Side-chain replacements in a nanobody against an HTH cro/C1-type domain

A surface of short helices and loops, with charged side chains lying among small nonpolar ones, poses a mixed chemical problem: a binder has to cover the nonpolar parts while compensating the polar groups that it takes out of water. Here that surface belonged to an HTH cro/C1-type domain-containing protein, and the binder was a nanobody. Every structure and binding outcome described here was predicted by computation, and none was measured.

The target sequence: MNNENLSISYNKLWKLLIDRGMKKKELQEASGISAASIAKLGRNGNVTTDILLKICGALHCNISDILEIKR

The starting nanobody: QLQLVESGGGLVQAGGSLRLSCTASGRADAMGWFRQGPGKEREFVARIYVYSGKTYYADSVKGRFTISRDNAKNTLYLQMNSLKSEDTAVYYCAAFTYGVRPPEKSYESWGKGTRVTVSS

Here is the predicted structure of the unmutated complex.
């Protein structure tokens, strides 16, 4: 019932980059996010919603296209 | 593909300045300038990412050339200062557009070029 063990996965983001032929460095350049933010996303770490907005603005997608809840 | 229309090329004395323009017919996610001098291969000059505004330059033009963009007009600029004879080339506008929704693919588009001649 309680999902206190929820975590965030960014696997959808990495699949999206593959589908578009984009490397992580190109995401960094297109969105303006830092290398530290890319590394944090790579380990499914916590990023601010501002980082999510920059990614979605650069890639023309929604937040639901780049993350999901892992149960 | 996008239609890219360059303008602003011409004859200029060494040490002078020139501004190139390029208008795009639709969405570009990155835009840039390339050039091809006499007997040379086409080379990168400058690039701008539309969303982030980040810019990149070839070493040979850093400090002399400035790339910029007017988002409302969908127009790319290259301000060229302190021009040298080795800057003589045909300058090509280029754009890269990300595919957003399948089956849409990412693609690049190229202008026909505008000639810049720098006299000694």
């Amino acid at each position: 019932m309680n999902n206190e063990n929820l975590s965030i996965s960014y696997n959808k983001l990495w699949k999206l980059l593959i589908d578009r032929g984009m490397k992580k460095k190109e995401l960094q350049e297109a969105s303006g996010i830092s290398a530290a933010s890319i590394a944090k996303l790579g380990r499914n770490g916590n990023v601010t919603t501002d980082i999510l907005l920059k990614i979605c603005g650069a890639l023309h997608c929604n937040i639901s296209d780049i993350l999901e809840i892992k149960r | 593909q996008l239609q890219l229309v360059e303008s602003g090329g011409g004859l200029v004395q060494a040490g002078g300045s020139l501004r190139l323009s390029c208008t795009a017919s639709g969405r570009a996610d990155a835009m840039g300038w390339f050039r091809q001098g006499p007997g040379k291969e086409r080379e990168f000059v400058a690039r701008i990412y539309v969303y982030s505004g980040k810019t990149y330059y070839a070493d040979s033009v850093k400090g002399r050339f400035t790339i910029s963009r007017d988002n409302a007009k969908n127009t790319l600029y290259l301000q060229m200062n302190s021009l040298k004879s080795e800057d003589t080339a045909v300058y090509y506008c280029a754009a890269f557009t990300y595919g957003v929704r399948p089956p849409e693919k990412s693609y690049e588009s190229w202008g026909k070029g505008t000639r810049v001649t720098v006299s000694s």

Residues are numbered sequentially along each chain, without an antibody numbering scheme. Each mutant was made from and compared with the best design so far, called the reference.

The first mutant carried Ser52→Asp in the nanobody's second binding loop, CDR2. The serine hydrogen-bonded to the backbone of target Glu29, made a main-chain hydrogen bond with Ala30 and rested against Ser31. The replacement was predicted to be very harmful. No reliable binding arrangement emerged, probably because a carboxylate cannot donate a hydrogen bond as a hydroxyl does and sits poorly near backbone carbonyls.

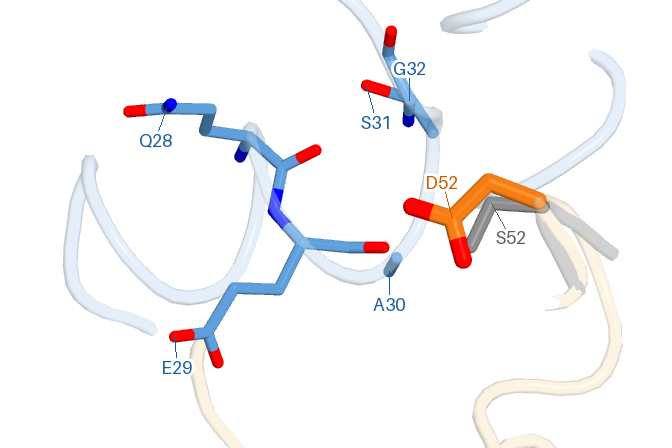
Ser52→Asp laid onto the reference pose, with the old side chain in gray, the new one in orange and target residues Gln28 to Gly32 in blue. In every panel, a dashed line is a polar contact in that particular model; only those that persist from model to model count as bonds in the text.

The next combined Asp29→Glu + Tyr51→Phe + Ser52→Leu. Besides the serine, this involved Asp29 in CDR1, which hydrogen-bonded to target His60, and Tyr51, which lay across target Ser31, Lys54, Gly57 and Ala58. The combination was expected to hurt badly, and the nanobody could not be placed with confidence. A bulky leucine in the serine's polar niche was a plausible cause, but this mutant could not separate the three replacements.

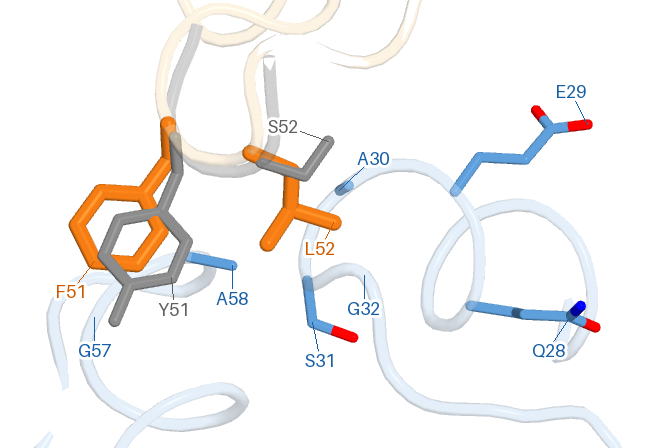
Tyr51→Phe and Ser52→Leu laid onto the reference pose, with target Gln28 to Gly32, Gly57 and Ala58.

Lys54→Asn changed a CDR2 lysine that leaned on target Gly32. It was predicted to be very helpful, and the mutant became the reference. The asparagine hydrogen-bonded to the backbone of target Glu29, while nanobody Ser52 gained a hydrogen bond to the backbone of target Ala30. A short amide apparently suited the exposed main chain at this helix end better than a long, flexible lysine.

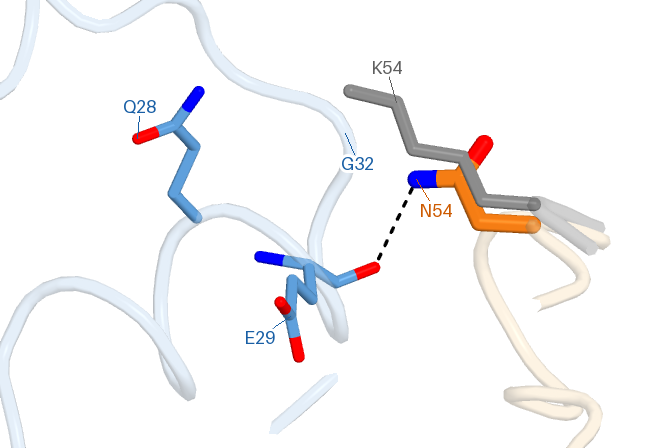
Lys54→Asn beside target Gln28, Glu29 and Gly32.

Tyr51→His + Tyr98→Trp + Pro102→Ala extended into CDR3. In the reference, Tyr51 covered target Lys54, Gly57 and Ala58, Tyr98 sat among target Arg20, Met22, Ala30 and Leu59, and Pro102 touched target Leu16. Together the replacements were predicted to be severely harmful. On the target, the histidine no longer reached Lys54, the tryptophan missed Ala30 and Leu59, and the alanine found no lasting partner, although nanobody Val100 gained contact with His60. Poorer packing probably explained the result, with no single replacement clearly to blame.

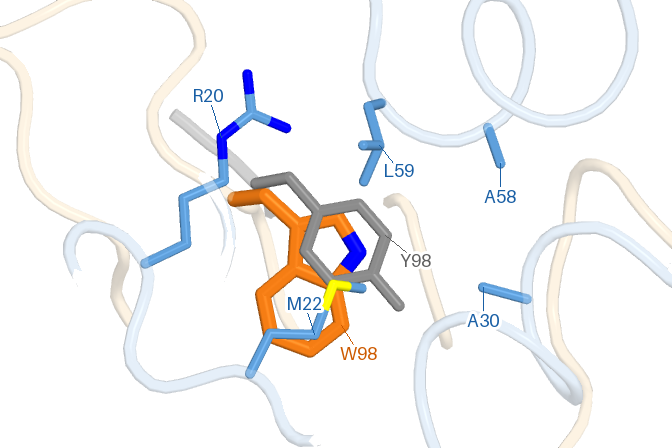
Tyr98→Trp with target Arg20, Met22, Ala30, Ala58 and Leu59.

Pro103→Gly altered a CDR3 residue that had no persistent contact with the target. It was predicted to be harmless, without benefit, and the reference stayed. The glycine also stood clear of the target. Nanobody Val100 picked up target His60, while Tyr98 and Pro102 let go of target Leu59 and Leu16, respectively, which suggested that the loop could shift at little cost.

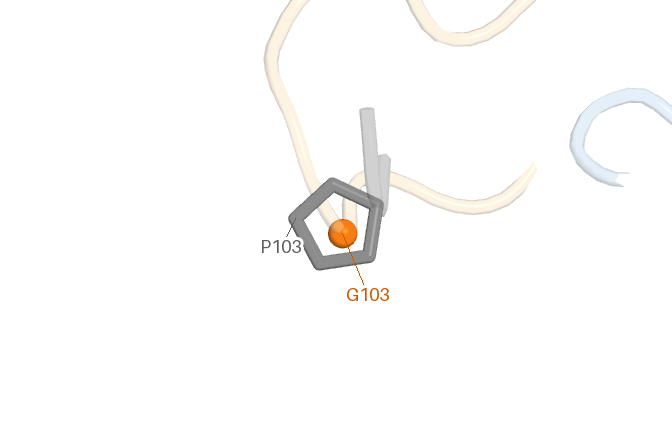
Pro103→Gly, with no target residue near enough to be drawn.

Arg47→Gln replaced a framework arginine that only grazed target Glu29. This was expected to hurt. The glutamine made no stable contact, and the likely loss was electrostatic, since an arginine can attract a carboxylate without being tightly paired with it.

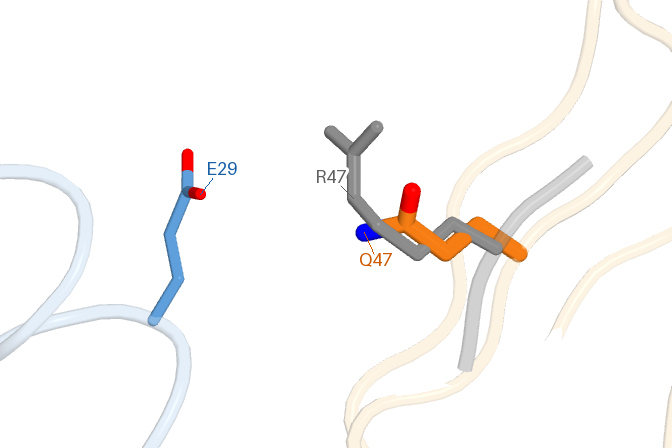
Arg47→Gln near target Glu29.

With Pro102→Tyr, a large aromatic side chain took the place of the proline resting on target Leu16. The replacement was predicted to be harmful. The tyrosine merely brushed target Asp19, and nanobody Tyr98 lost target Leu59. Because the Leu16 and Leu59 contacts had also disappeared harmlessly with Pro103→Gly, their loss was a poor explanation; the ring may simply have been awkward to accommodate.

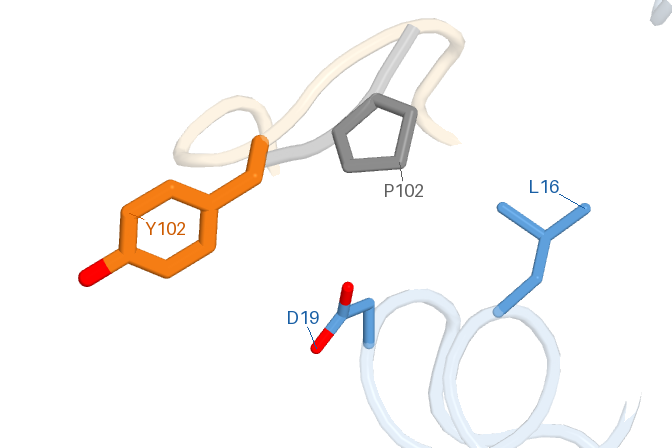
Pro102→Tyr with target Leu16 and Asp19.

Phe96→Lys put a charge at the base of CDR3, where the phenylalanine had no regular partner on the target. It was expected to help and was carried forward. The lysine formed a salt bridge with target Glu26, and nanobody Tyr98 gained a hydrogen bond to the same glutamate while giving up its packing against target Arg20. The benefit presumably came from drawing this acidic group into a small polar network.

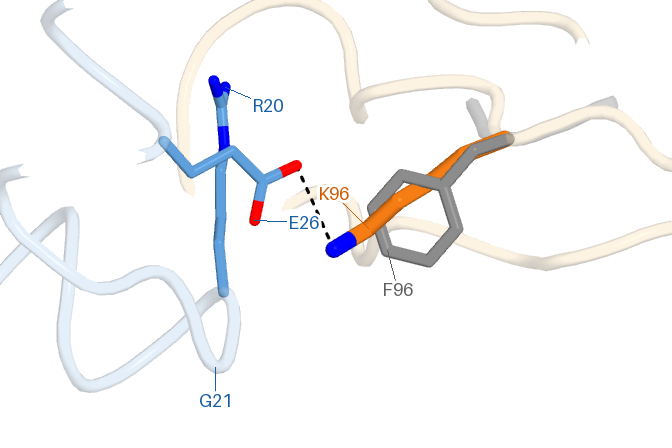
Phe96→Lys with target Arg20, Gly21 and Glu26.

The next mutant carried Pro102→Glu, at a proline that now touched target Leu16 and Asp65. It was predicted to be neutral and was not kept. The glutamate came close to the like charge of target Asp19, while the backbone of nanobody Val100 gained a hydrogen bond to target Arg20. These effects may have offset one another, and the proline's packing again looked dispensable.

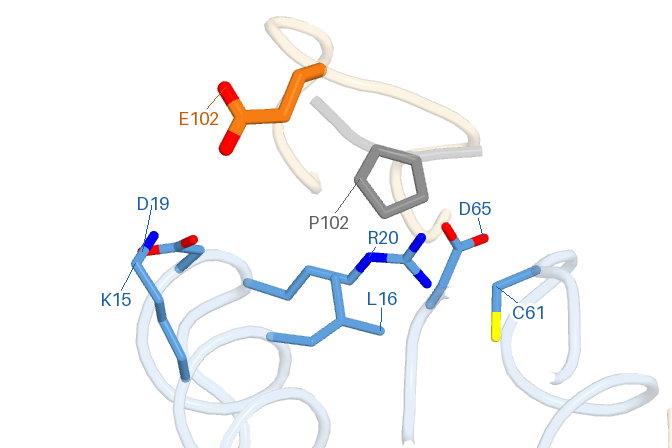
Pro102→Glu with target Lys15, Leu16, Asp19, Arg20, Cys61 and Asp65.

Gly99→Gln added a side chain where the CDR3 backbone hydrogen-bonded to target Arg20. The addition was predicted to be harmful. That bond survived, and nanobody Arg101 even gained a salt bridge with target Asp65, though Pro102 left target Leu16. The contacts did not account for the outcome; perhaps the loop favored a conformation that glycine adopts more easily.

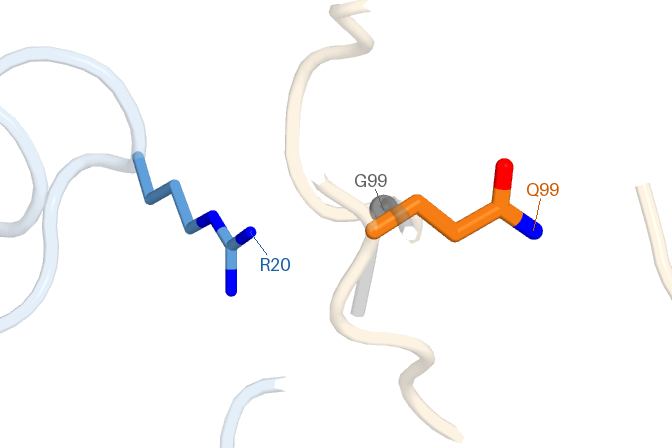
Gly99→Gln beside target Arg20.

Arg101→Ser + Pro103→Gly + Glu108→Ile changed three CDR3 residues. Only the arginine had engaged the target consistently, through a main-chain hydrogen bond with His60. The set was predicted to be helpful, and all three replacements entered the reference. None of the new residues held a target contact, but nanobody Ser106 gained a hydrogen bond to the backbone of target Arg20, and Pro102 lost target Leu16. An indirect effect on loop shape seemed likely. No one replacement could be credited, and Pro103→Gly alone had made no difference in an earlier reference.

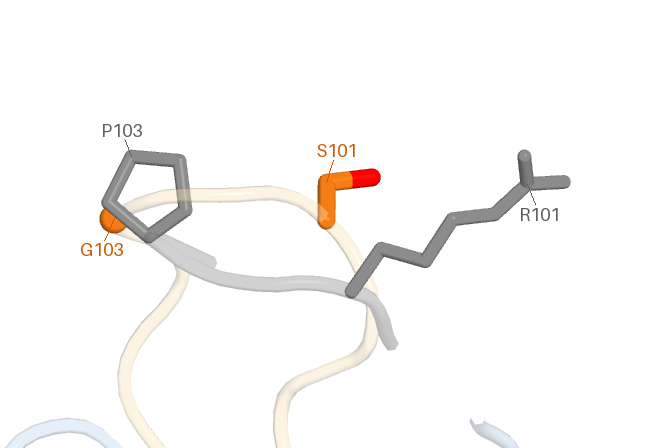
Arg101→Ser and Pro103→Gly, with the old nanobody laid onto the new pose and no target residue near enough to be drawn.

Tyr49→Arg exchanged a CDR2 ring that lay against target Glu26, Glu29 and Ala30 and hydrogen-bonded to Glu29. It was expected to hurt greatly, and no dependable complex was obtained. Although two glutamates might seem to invite an arginine, positive charge apparently could not stand in for the fit of the ring and its hydroxyl.

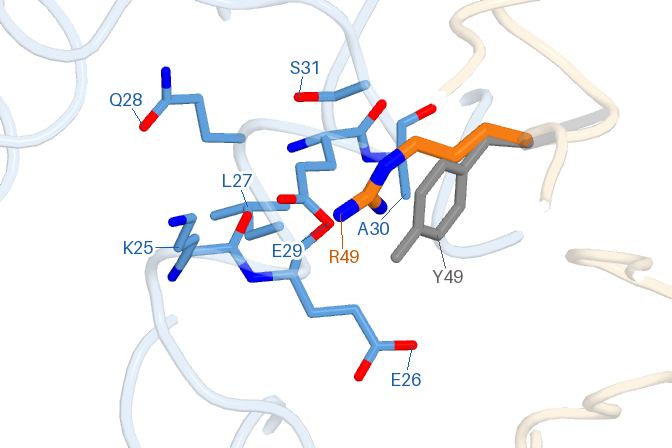
Tyr49→Arg laid onto the reference pose, with target Lys25 to Ser31.

Tyr51→Thr shortened the side chain that spanned target Lys54, Gly57 and Ala58. The change was predicted to be harmful. Threonine reached only Ala58. A glycine leaves a flat, open patch on a helix, and a small branched residue probably could not cover it as a ring did.

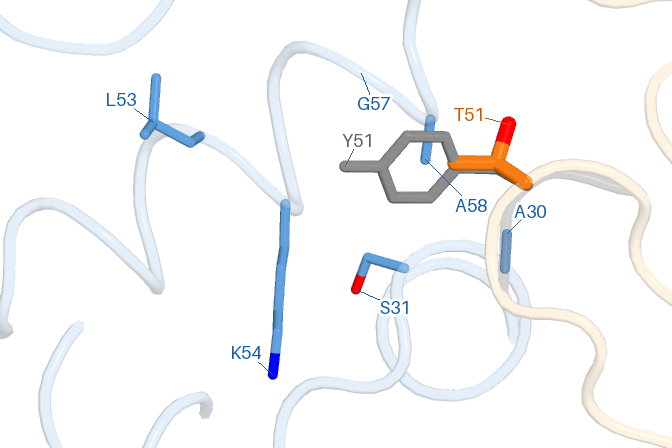
Tyr51→Thr with target Ala30, Ser31, Leu53, Lys54, Gly57 and Ala58.

In Val100→Ile, a CDR3 residue lying against target His60 grew by one carbon. This was expected neither to help nor to hurt, so valine stayed. Isoleucine touched the same histidine, suggesting room for the extra carbon but nothing for it to gain.

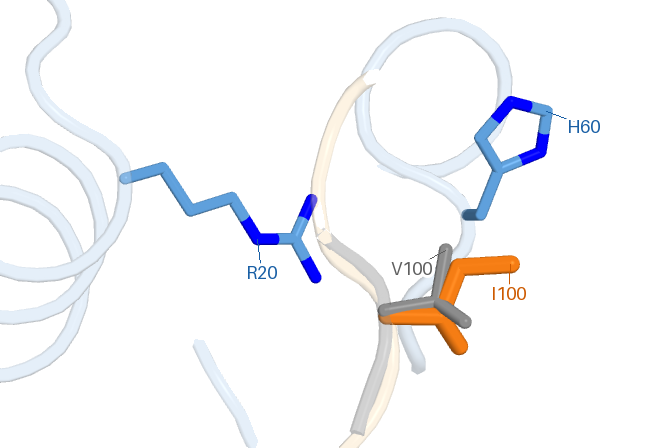
Val100→Ile with target Arg20 and His60.

Tyr49→Val placed a small nonpolar residue where the tyrosine covered target Glu26, Glu29 and Ala30. The replacement was predicted to be highly harmful, leaving the nanobody's position on the target uncertain. Taken with the arginine mutant, this implied that neither charge nor hydrophobicity sufficed here, although the roles of ring and hydroxyl were not separated.

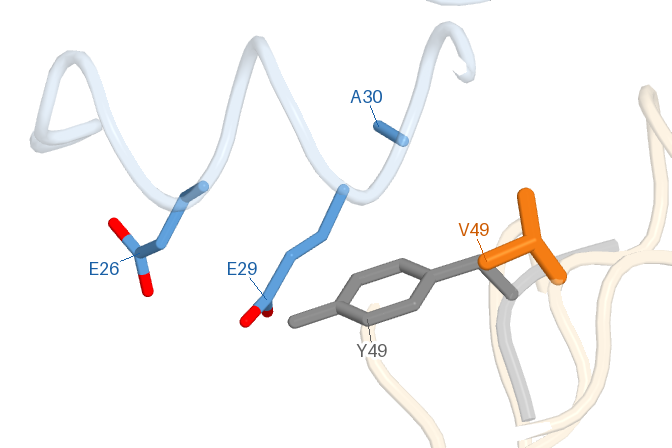
Tyr49→Val with target Glu26, Glu29 and Ala30.

Asp29→Glu, this time alone, lengthened the nanobody acid that hydrogen-bonded to target His60. It was expected to hurt. The glutamate kept that bond and also packed against the histidine, and nanobody Tyr98 regained target Leu59, but nanobody Arg27 lost its own hydrogen bond to His60. The longer side chain probably disturbed the arrangement in which both CDR1 residues held the histidine.

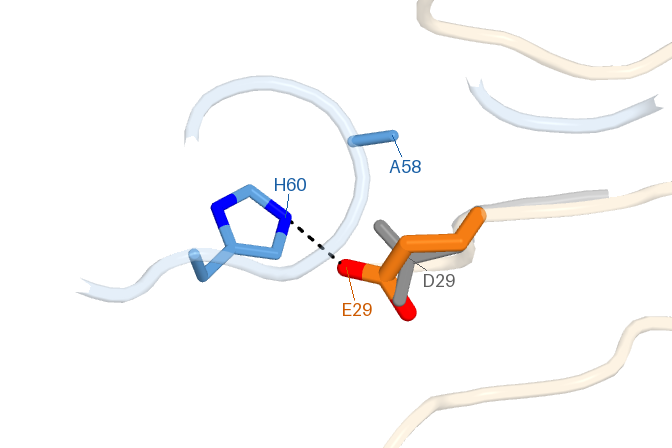
Asp29→Glu with target Ala58 and His60.

Tyr51→Leu offered an aliphatic side chain in place of the ring over target Lys54, Gly57 and Ala58. It was predicted to be harmful. Leucine kept Gly57 and Ala58 but missed the lysine, and neighboring nanobody Ser52 lost its contact with target Ser31. As with threonine, the shortfall seemed to lie in reach and flatness.

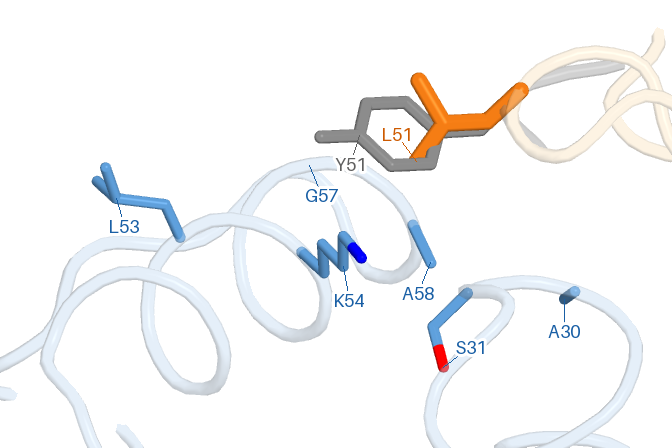
Tyr51→Leu with target Ala30, Ser31, Leu53, Lys54, Gly57 and Ala58.

Tyr51→Phe removed only the hydroxyl from the ring on that same helical patch. The replacement was predicted to be harmless but no improvement, and tyrosine was retained. Phenylalanine preserved the packing against target Lys54, Gly57 and Ala58 and also touched Ser31, so the ring appeared to be what mattered. This pointed to the other two replacements as the likelier trouble in Asp29→Glu + Tyr51→Phe + Ser52→Leu, though the reference had changed since then.

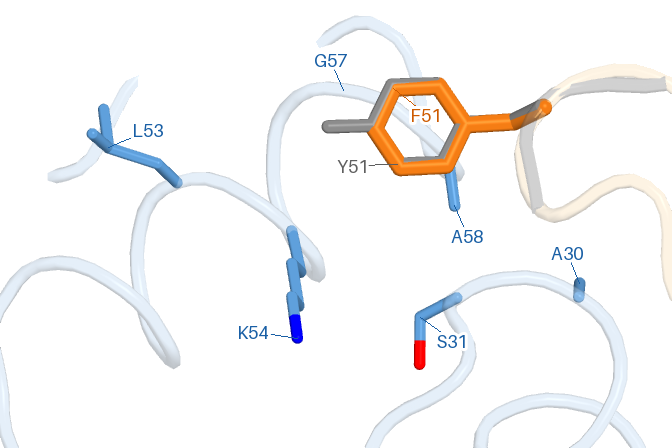
Tyr51→Phe with target Ala30, Ser31, Leu53, Lys54, Gly57 and Ala58.

The best design of the series differed from the start by Lys54→Asn + Phe96→Lys + Arg101→Ser + Pro103→Gly + Glu108→Ile. The predictions placed it far above the starting nanobody, and its interface was modelled with confidence.

Its sequence: QLQLVESGGGLVQAGGSLRLSCTASGRADAMGWFRQGPGKEREFVARIYVYSGNTYYADSVKGRFTISRDNAKNTLYLQMNSLKSEDTAVYYCAAKTYGVSPGEKSYISWGKGTRVTVSS

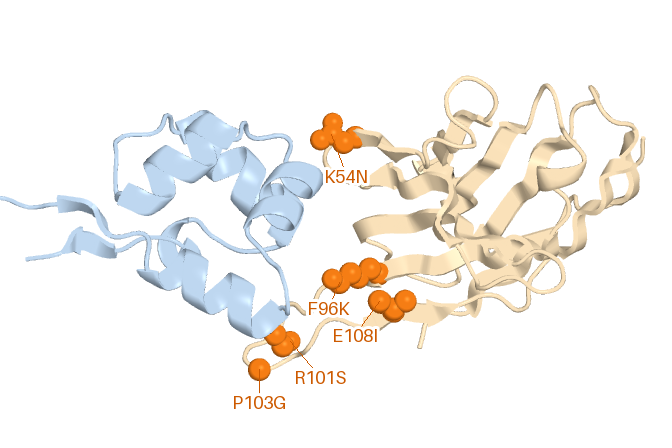
The whole final complex, with the target in pale blue, the nanobody in pale orange and the side chains that differ from the start as orange spheres.

For a binder to this target, the predictions favored a closely fitted CDR2 that combined aromatic rings with small polar groups. Nanobody position 49 did best with tyrosine against target Glu26, Glu29 and Ala30, and position 51 with tyrosine or phenylalanine over target Lys54, Gly57 and Ala58. Short, neutral hydrogen-bond donors, Ser52 and Asn54, suited the target backbone at Glu29 and Ala30. Positive charge was favored at Lys96 and Arg47, which in the final model formed salt bridges with target Glu26 and Glu29, respectively, while Tyr98 also bonded to target Glu26 and packed against Met22 and Ala30. Target His60 was held by nanobody Arg27, Asp29 and a valine or isoleucine at position 100, and target Arg20 by nanobody Gly99 and Ser106. Ser101, Gly103 and Ile108 were favored as a group, apparently indirectly.

The predictions argued most strongly against an acid at nanobody position 52 and against arginine or valine at 49. They also disfavored threonine or leucine at 51, a longer acid at 29, glutamine at 47 or 99, and tyrosine at 102. Complementary charge was expected to help where it added an interaction, but it was a poor trade for an aromatic ring that already fitted the surface.